User: A tryptophan sits in the middle of the site on my target, a DUF1127 domain-containing protein from Mesorhizobium sp. How does my 94-residue minibinder meet it?

Target: MSAAQRAKHLDERGLRLAISVIELWISISASRLGYWRDLGMSDEKIRIRLGLLHTDHHTMVDTYERRFGELPRRPLGSVVTSGAF

Starting binder: MSEEKKEYLKMSREELVEKVYKEAEKALMEIAFSPLGKKFFKGKGGKKSIKEIKKIFKIIESIEGFSNETLADVIIYLKDLEKKVKELSKKLEQ

Structure prediction before any mutation:
């Protein structure tokens, strides 16, 4: 089941958690892009995964807004990174 | 030493790091998207779920200091965590 399909079946709080987790994961992944490269992880693979995560994130936030009429609040906090894409 | 760990120790550091990244993502998504997510936030399970999510993020933040042996141990831990979450999710759907 895709992230988009799972997002439709989560309640409001569950969807907020999932959005928060994806945002934090994107933030950590993006902030460590140079480090992942230095450890030997392929830049291309990381960028592809970050792109997929951004697509899932966009879909989930859109789904939340359509279902509940507001932007989601994040139980794990909202993270802003300068290196995120 | 388990046979699975022996196989991971044959891998390059690049392969180990990539697998840690993949397994961390899988475990995080399983916790966040499972039916357990609802119960994890409303009860004692919720504190444990948040604790496990934070532990995964700490692992990733600390990954540069891990030996290849530690990376192998982390991979096994993350795979077991994903499996455990899936099993608990099935029980809660009864």
């Amino acid at each position: 089941m895709s992230a988009a399909q799972r997002a439709k079946h989560l309640d409001e709080r569950g969807l907020r958690l999932a959005i928060s987790v994806i945002e934090l994961w994107i933030s950590i992944s993006a902030s460590r892009l140079g480090y992942w490269r230095d450890l030997g992880m392929s830049d291309e693979k990381i960028r592809i995964r970050l792109g997929l995560l951004h697509t899932d994130h966009h879909t989930m936030v859109d789904t939340y807004e359509r279902r509940f009429g507001e932007l989601p609040r994040r139980p794990l906090g909202s993270v802003v990174t300068s290196g995120a894409f | 030493m388990s046979e699975e760990k022996k196989e991971y120790l044959k891998m390059s550091r690049e392969e180990l790091v990539e697998k840690v990244y993949k397994e961390a993502e899988k475990a995080l998504m399983e916790i966040a998207f499972s039916p357990l997510g609802k119960k994890f936030f409303k009860g004692k399970g919720g504190k444990k779920s948040i604790k496990e999510i934070k532990k995964i993020f700490k692992i990733i933040e600390s990954i540069e200091g891990f030996s290849n042996e530690t990376l192998a141990d982390v991979i096994i831990y993350l795979k077991d965590l994903e499996k455990k979450v899936k099993e608990l999710s099935k029980k809660l759907e009864q």

Advisor: That is target W25, and the binder's second and fourth helices both rest against it. Every structure and binding outcome here is a computer prediction, with nothing measured.

User: The first trial is K22P, in binder helix 2, where K22 lies against the similarly charged target R49. Does it reduce the predicted hold?

Advisor: No, the predicted hold is about the same, so the starting design remains the baseline. P22 has no stable target contact. Relief of charge repulsion may be offset by proline's cost to a helix.

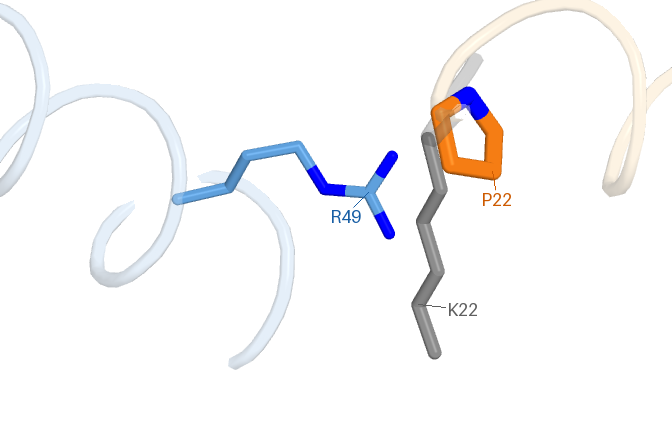
K22P beside target R49, with the old side chain gray, the new one orange and the target's residues blue. These views use one predicted model apiece and draw its polar contacts as dashes; a bond that most other predictions lack is treated as absent in the text.

User: Binder A32, in helix 2, touches target A18 and V21. What consequence does A32I have?

Advisor: Predicted binding becomes stronger, and A32I enters the baseline. Isoleucine keeps those partners and adds target I22, probably filling nonpolar space that alanine leaves empty. Binder F33 also trades target A18 for A7.

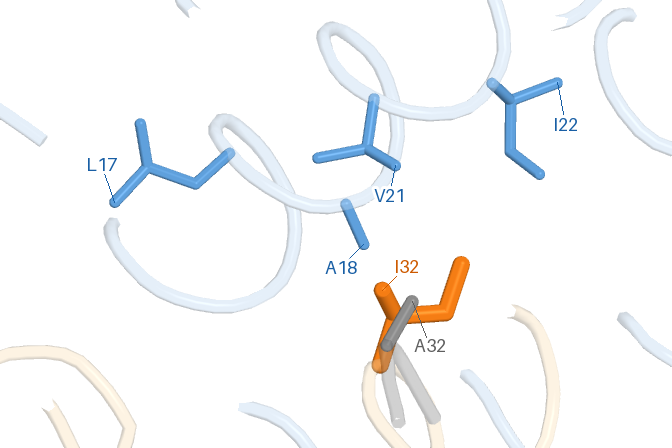
A32I with target L17, A18, V21 and I22.

User: Binder E18 touches target M41 and forms a salt bridge with K45; binder F41 meets target L17, and binder I60 meets target W25 and I28. I only have budget for improvements. Does E18K with F41Y and I60M qualify?

Advisor: It doesn't; computed binding goes down. Y41 adds target G14, but K18 loses the salt bridge, M60 loses target I28, and binder L28 leaves target V21. Charge reversal and looser packing could both contribute.

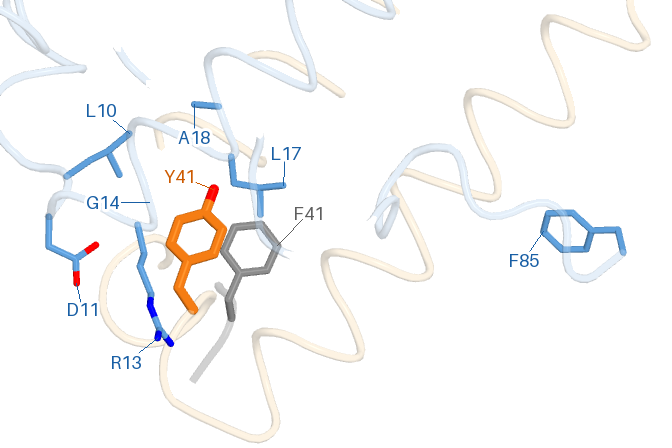
F41Y among target residues including G14, L17 and A18.

User: In helix 2, binder A24 touches target W25, binder E30 pairs with target R6, and binder F33 rests on target R6, A7, L10 and M60. Do A24G, E30S and F33W together reduce the hold?

Advisor: Yes, the modelled hold is reduced, so the baseline stands. W33 keeps the same partners, but G24 only grazes target W25 and S30 loses the salt bridge. Those losses, or glycine's flexibility in a helix, may explain it.

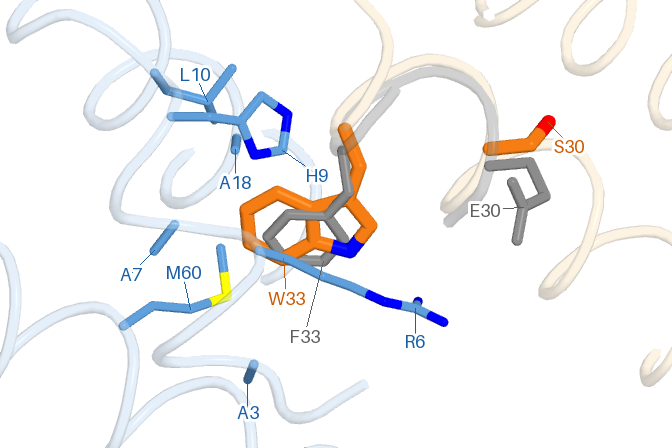
F33W and E30S near target R6, A7, L10 and M60.

User: What follows from E14K, M29A and F33H? Binder E14 touches target L39 and G40, binder M29 touches target I22, and binder F33 sits as just described.

Advisor: Predicted binding becomes far weaker, and the edits are dropped. The binder cannot be placed reliably, so its new contacts are unknown. Removing nonpolar surface at positions 29 and 33 is a plausible cause, though no edit is isolated.

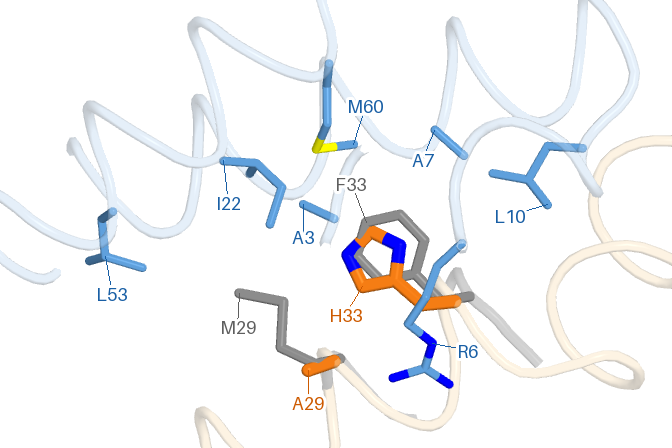
F33H and M29A, overlaid on the baseline's pose, near target R6, A7, L10, I22 and M60.

User: Binder L28, in helix 2, lies against target V21 and W25. Does L28K qualify for my budget?

Advisor: It doesn't; predicted binding falls sharply, and no dependable arrangement of the complex emerges. Lysine probably brings a charge into a nonpolar contact, where shedding water is costly.

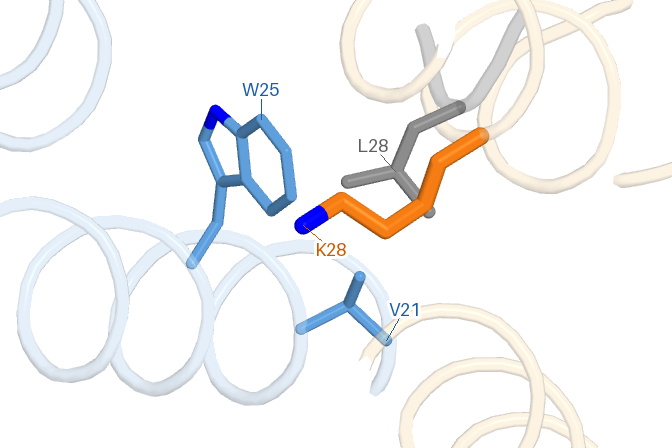
L28K, overlaid on the baseline's pose, with target V21 and W25.

User: Binder I32 touches target A18, V21 and I22. In helix 4, binder I53 meets target V21, while binder E64 pairs with target R32 and touches Y35. Do I32F, I53R and E64L loosen the hold?

Advisor: Yes, the computed hold is greatly reduced, with no trustworthy placement of the binder. Crowding by phenylalanine, a charge beside target V21 and a lost salt bridge are all possible causes. The baseline stays.

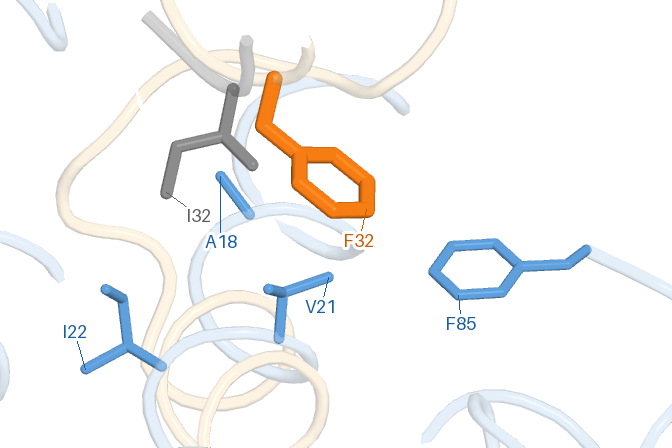
I32F, overlaid on the baseline's pose, with target A18, V21, I22 and F85.

User: Binder E14 touches target L39 and G40. Binder G37, in helix 3, grazes target L10, and binder K54, in helix 4, grazes target V79 and V80. What consequence do E14L, G37N and K54M have?

Advisor: Modelled binding becomes stronger, and all three join the baseline. L14 extends to target M41, M54 settles against target V80, and N37 brushes target L10, G14 and L17. Added nonpolar packing may outweigh a lost salt bridge between binder K42 and target D11, but no single edit can take the credit.

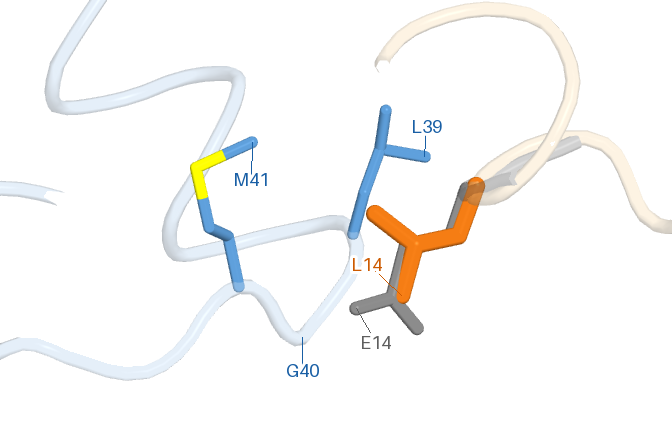
E14L with target L39, G40 and M41.

User: Binder V17 touches target Y35 and L39, binder A24 touches target W25, and binder I53 touches target V21. Does V17F with A24D and I53V qualify as an improvement?

Advisor: It doesn't; predicted binding drops steeply. F17 and D24 keep their partners, while V53 scarcely reaches target V21. Binder R13 and M54 lose their packing against target L39 and V80, respectively. A carboxylate against the tryptophan, extra bulk at 17 and thinner packing at 53 might each hurt.

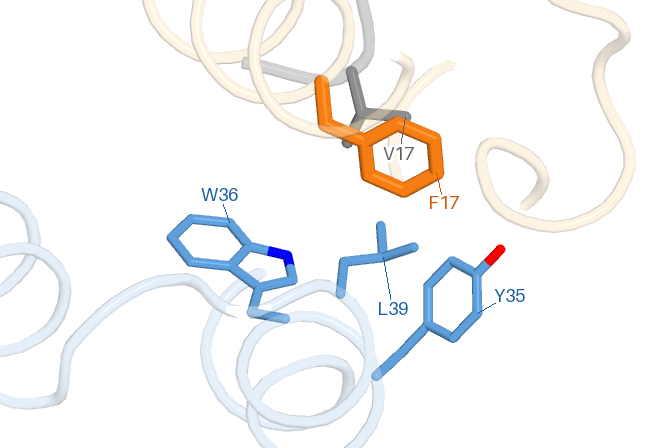
V17F with target Y35, W36 and L39.

User: Binder R13 hydrogen-bonds to target Y35 and touches L39. Binder E30 and E64 form salt bridges with target R6 and R32, and E64 also touches target Y35. Do R13E, E30K and E64M reduce the hold?

Advisor: Yes, the predicted hold is reduced, and none is kept. E13 still touches target L39 and M64 target Y35, but the hydrogen bond and salt bridges disappear. That suggests these polar contacts matter as a group.

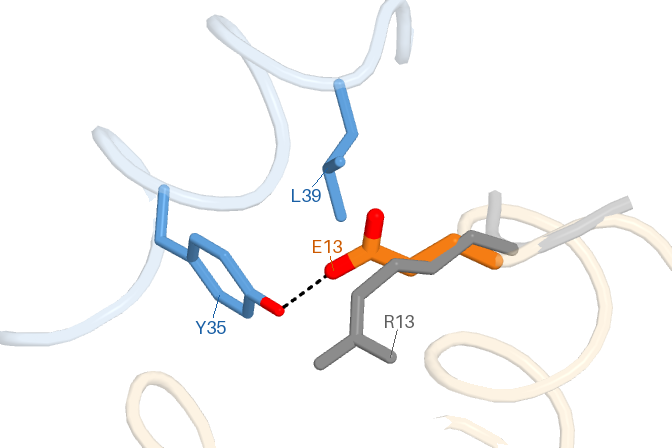
R13E with target Y35 and L39.

User: In helix 2, binder Y21 touches target W25, S29, W36 and R49, hydrogen-bonding to S29. Binder E25 rests on target W25. What do Y21L and E25D do?

Advisor: Computed binding becomes stronger, and both enter the baseline. L21 sits against target W36, M41 and R49, while D25 hydrogen-bonds to target W25 and forms a salt bridge with R49. Binder I60 and I63 gain target W36, though some contacts go, including binder I32 with target I22. The smaller side chains may allow a closer fit with better polar pairing; their separate shares are unknown.

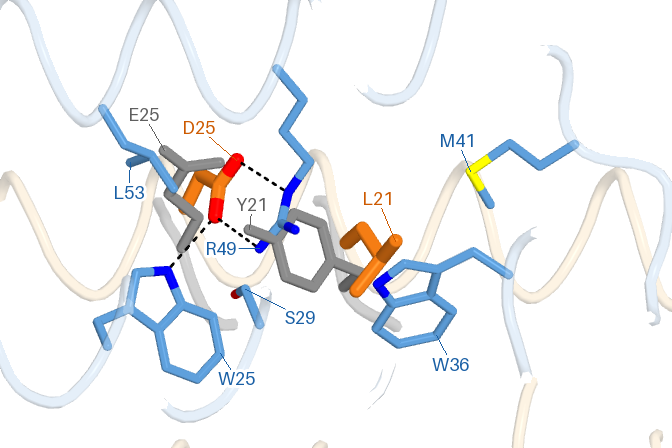
Y21L and E25D with target W25, S29, W36, M41, R49 and L53.

User: On this baseline, binder L28 still touches target V21 and W25. Does L28K earn a place in my budget here?

Advisor: It doesn't; predicted binding goes down. K28 reaches the same partners, but binder V17, L21 and A24 lose target W36, M41 and W25, respectively. Lysine's carbon chain can apparently make the contact, while its charge likely unsettles the surroundings.

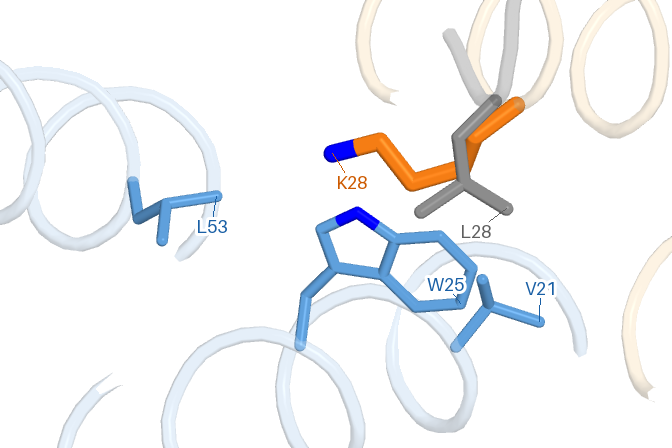
L28K with target V21, W25 and L53.

User: Binder L36 and K39, in helix 3, have no lasting target contact. Do L36P and K39S reduce the hold?

Advisor: No, the modelled hold is essentially unaffected, and the baseline stays. Neither replacement engages the target, which probably explains the tolerance.

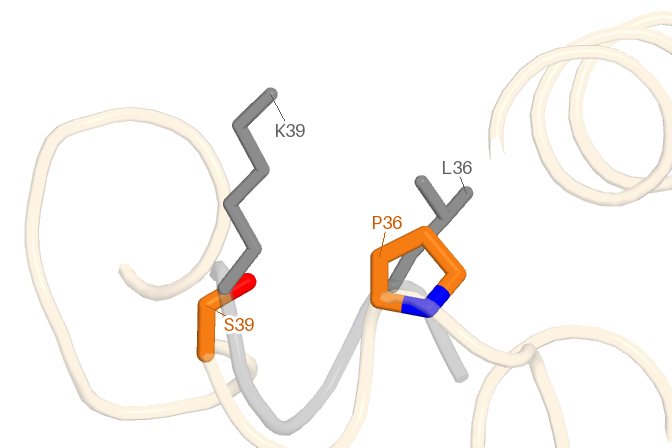
L36P and K39S, with no target residue near enough to draw.

User: What consequence does L28Q have, with a neutral side chain replacing the leucine against target V21 and W25?

Advisor: Predicted binding becomes far weaker, so leucine stays. Q28 only skims target V21, and binder L21, M29 and I60 lose target M41, I22 and W36, respectively. Since glutamine and lysine both fare badly, the likely problem is polarity in general, beyond charge alone.

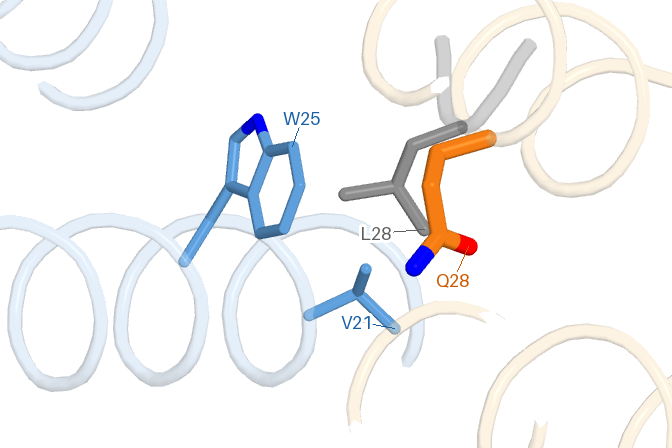
L28Q with target V21 and W25.

User: Binder K58, in helix 4, has no regular partner on the target. Does K58A qualify for the budget?

Advisor: It doesn't; computed binding is flat. A58 also stays clear of the target. A backbone hydrogen bond appears between binder I60 and target R32, without evident benefit.

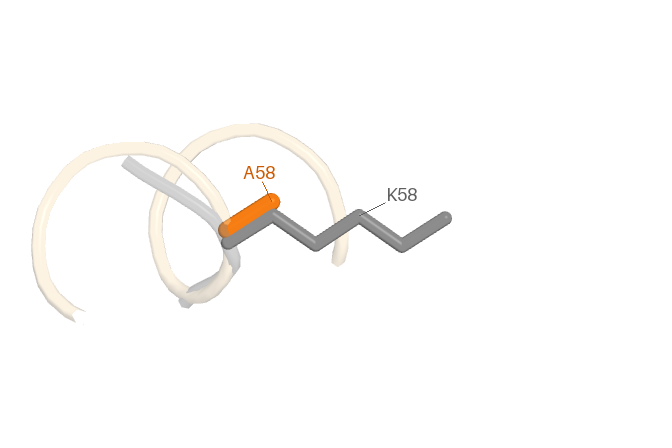
K58A, with no target residue within drawing range.

User: Does K39S alone reduce the hold? Binder K39 makes no stable contact in the baseline.

Advisor: No, the predicted hold is about the same, and the edit is not kept. S39 brushes target D11 and binder I50 gains target G83, contacts presumably too peripheral to matter.

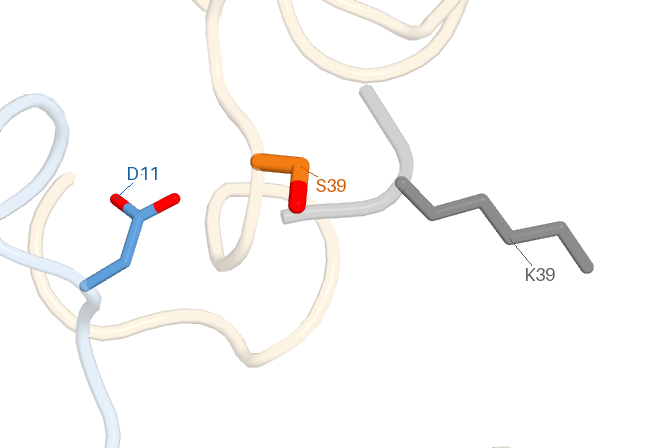
K39S near target D11, with the old binder overlaid on the new pose.

User: Binder P35, in helix 3, and E93, in helix 5, both lack persistent target contacts. What follows from P35N with E93A?

Advisor: Very little; modelled binding is about unchanged, and the baseline stands. N35 just reaches target L10 and A93 has no partner, so both positions seem marginal to the interface.

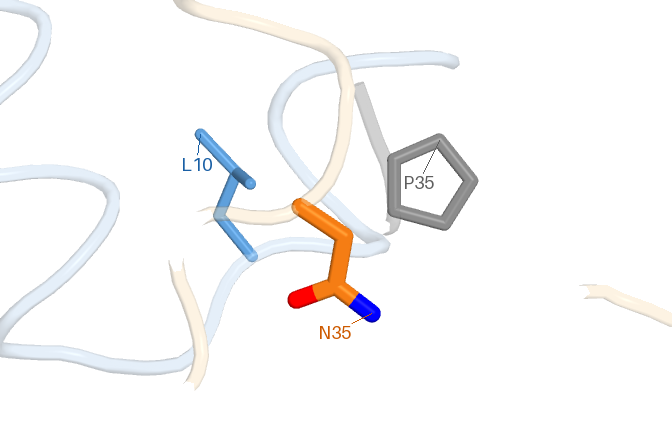
P35N near target L10.

User: Binder L28 touches target V21 and W25, binder P35 has no partner, and binder I50, in helix 4, touches target F85. Does L28K with P35N and I50L qualify?

Advisor: It doesn't; predicted binding goes down a long way. K28 keeps only target W25, N35 and L50 make no stable contact, and binder L21 and M29 lose target M41 and I22. The earlier trials make L28K the likeliest cause, though the others may add to it.

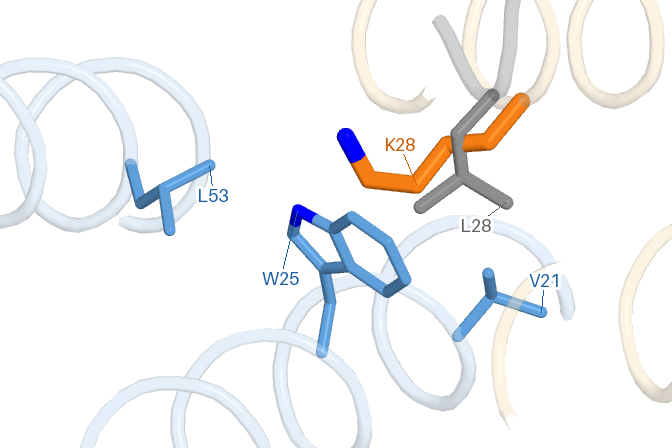
L28K beside target V21, W25 and L53.

User: Do I50L, D80E and E82F reduce the hold? Binder I50 meets target F85, while binder D80 and E82, in helix 5, have no regular partners.

Advisor: No, the computed hold is much the same, so the baseline stays. L50 keeps target F85, suggesting that either aliphatic side chain serves here, and E80 and F82 remain out of contact.

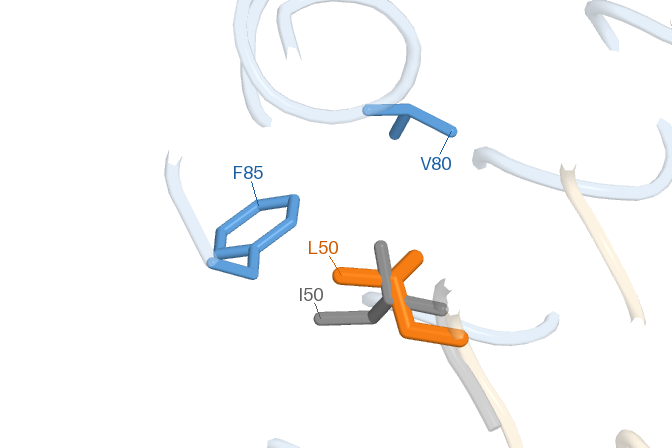
I50L with target V80 and F85.

User: Which design is best overall?

Advisor: The baseline carrying E14L, Y21L, E25D, A32I, G37N and K54M. It is predicted to bind far better than the start, with a confidently modelled interface.

Final binder: MSEEKKEYLKMSRLELVEKVLKEADKALMEIIFSPLNKKFFKGKGGKKSIKEIMKIFKIIESIEGFSNETLADVIIYLKDLEKKVKELSKKLEQ

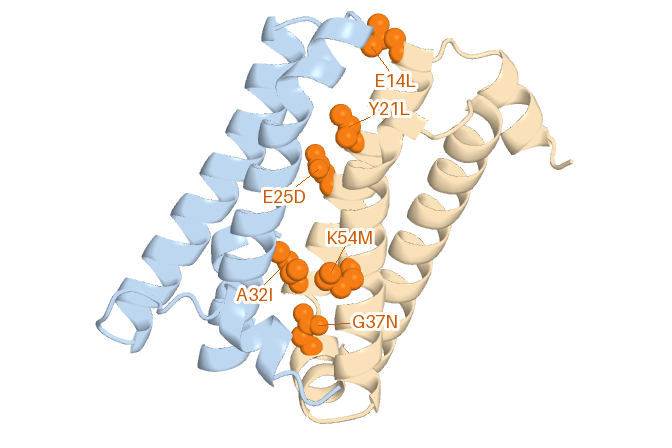
The whole final complex, with the target pale blue, the binder pale orange and side chains that differ from the start as orange spheres.

User: What does this target want from a binder?

Advisor: The predictions favor a nonpolar face on helices 2 and 4, fitted around target V21, W25 and W36. The clearest evidence is for leucine at binder position 28 and isoleucine over alanine at 32, since both positions are edited alone. Binder A24, I53, I56, F57, I60 and I63 complete that face, with M29 covering target I22 and binder F33 lying against target R6 and M60.

From grouped edits, the predictions also favor leucines at binder 14 and 21, near target M41, and aspartate at binder 25, linking target W25 and R49. Around the edge they favor keeping binder E18 and E30 opposite target K45 and R6, and binder R13 and E64 beside target Y35.

Edits at binder positions with little target contact bring no predicted gain. The predictions argue most directly against lysine or glutamine at binder 28. Less certainly, they disfavor reversing the edge charges, putting glycine or aspartate at 24, and putting phenylalanine at 17 or 32.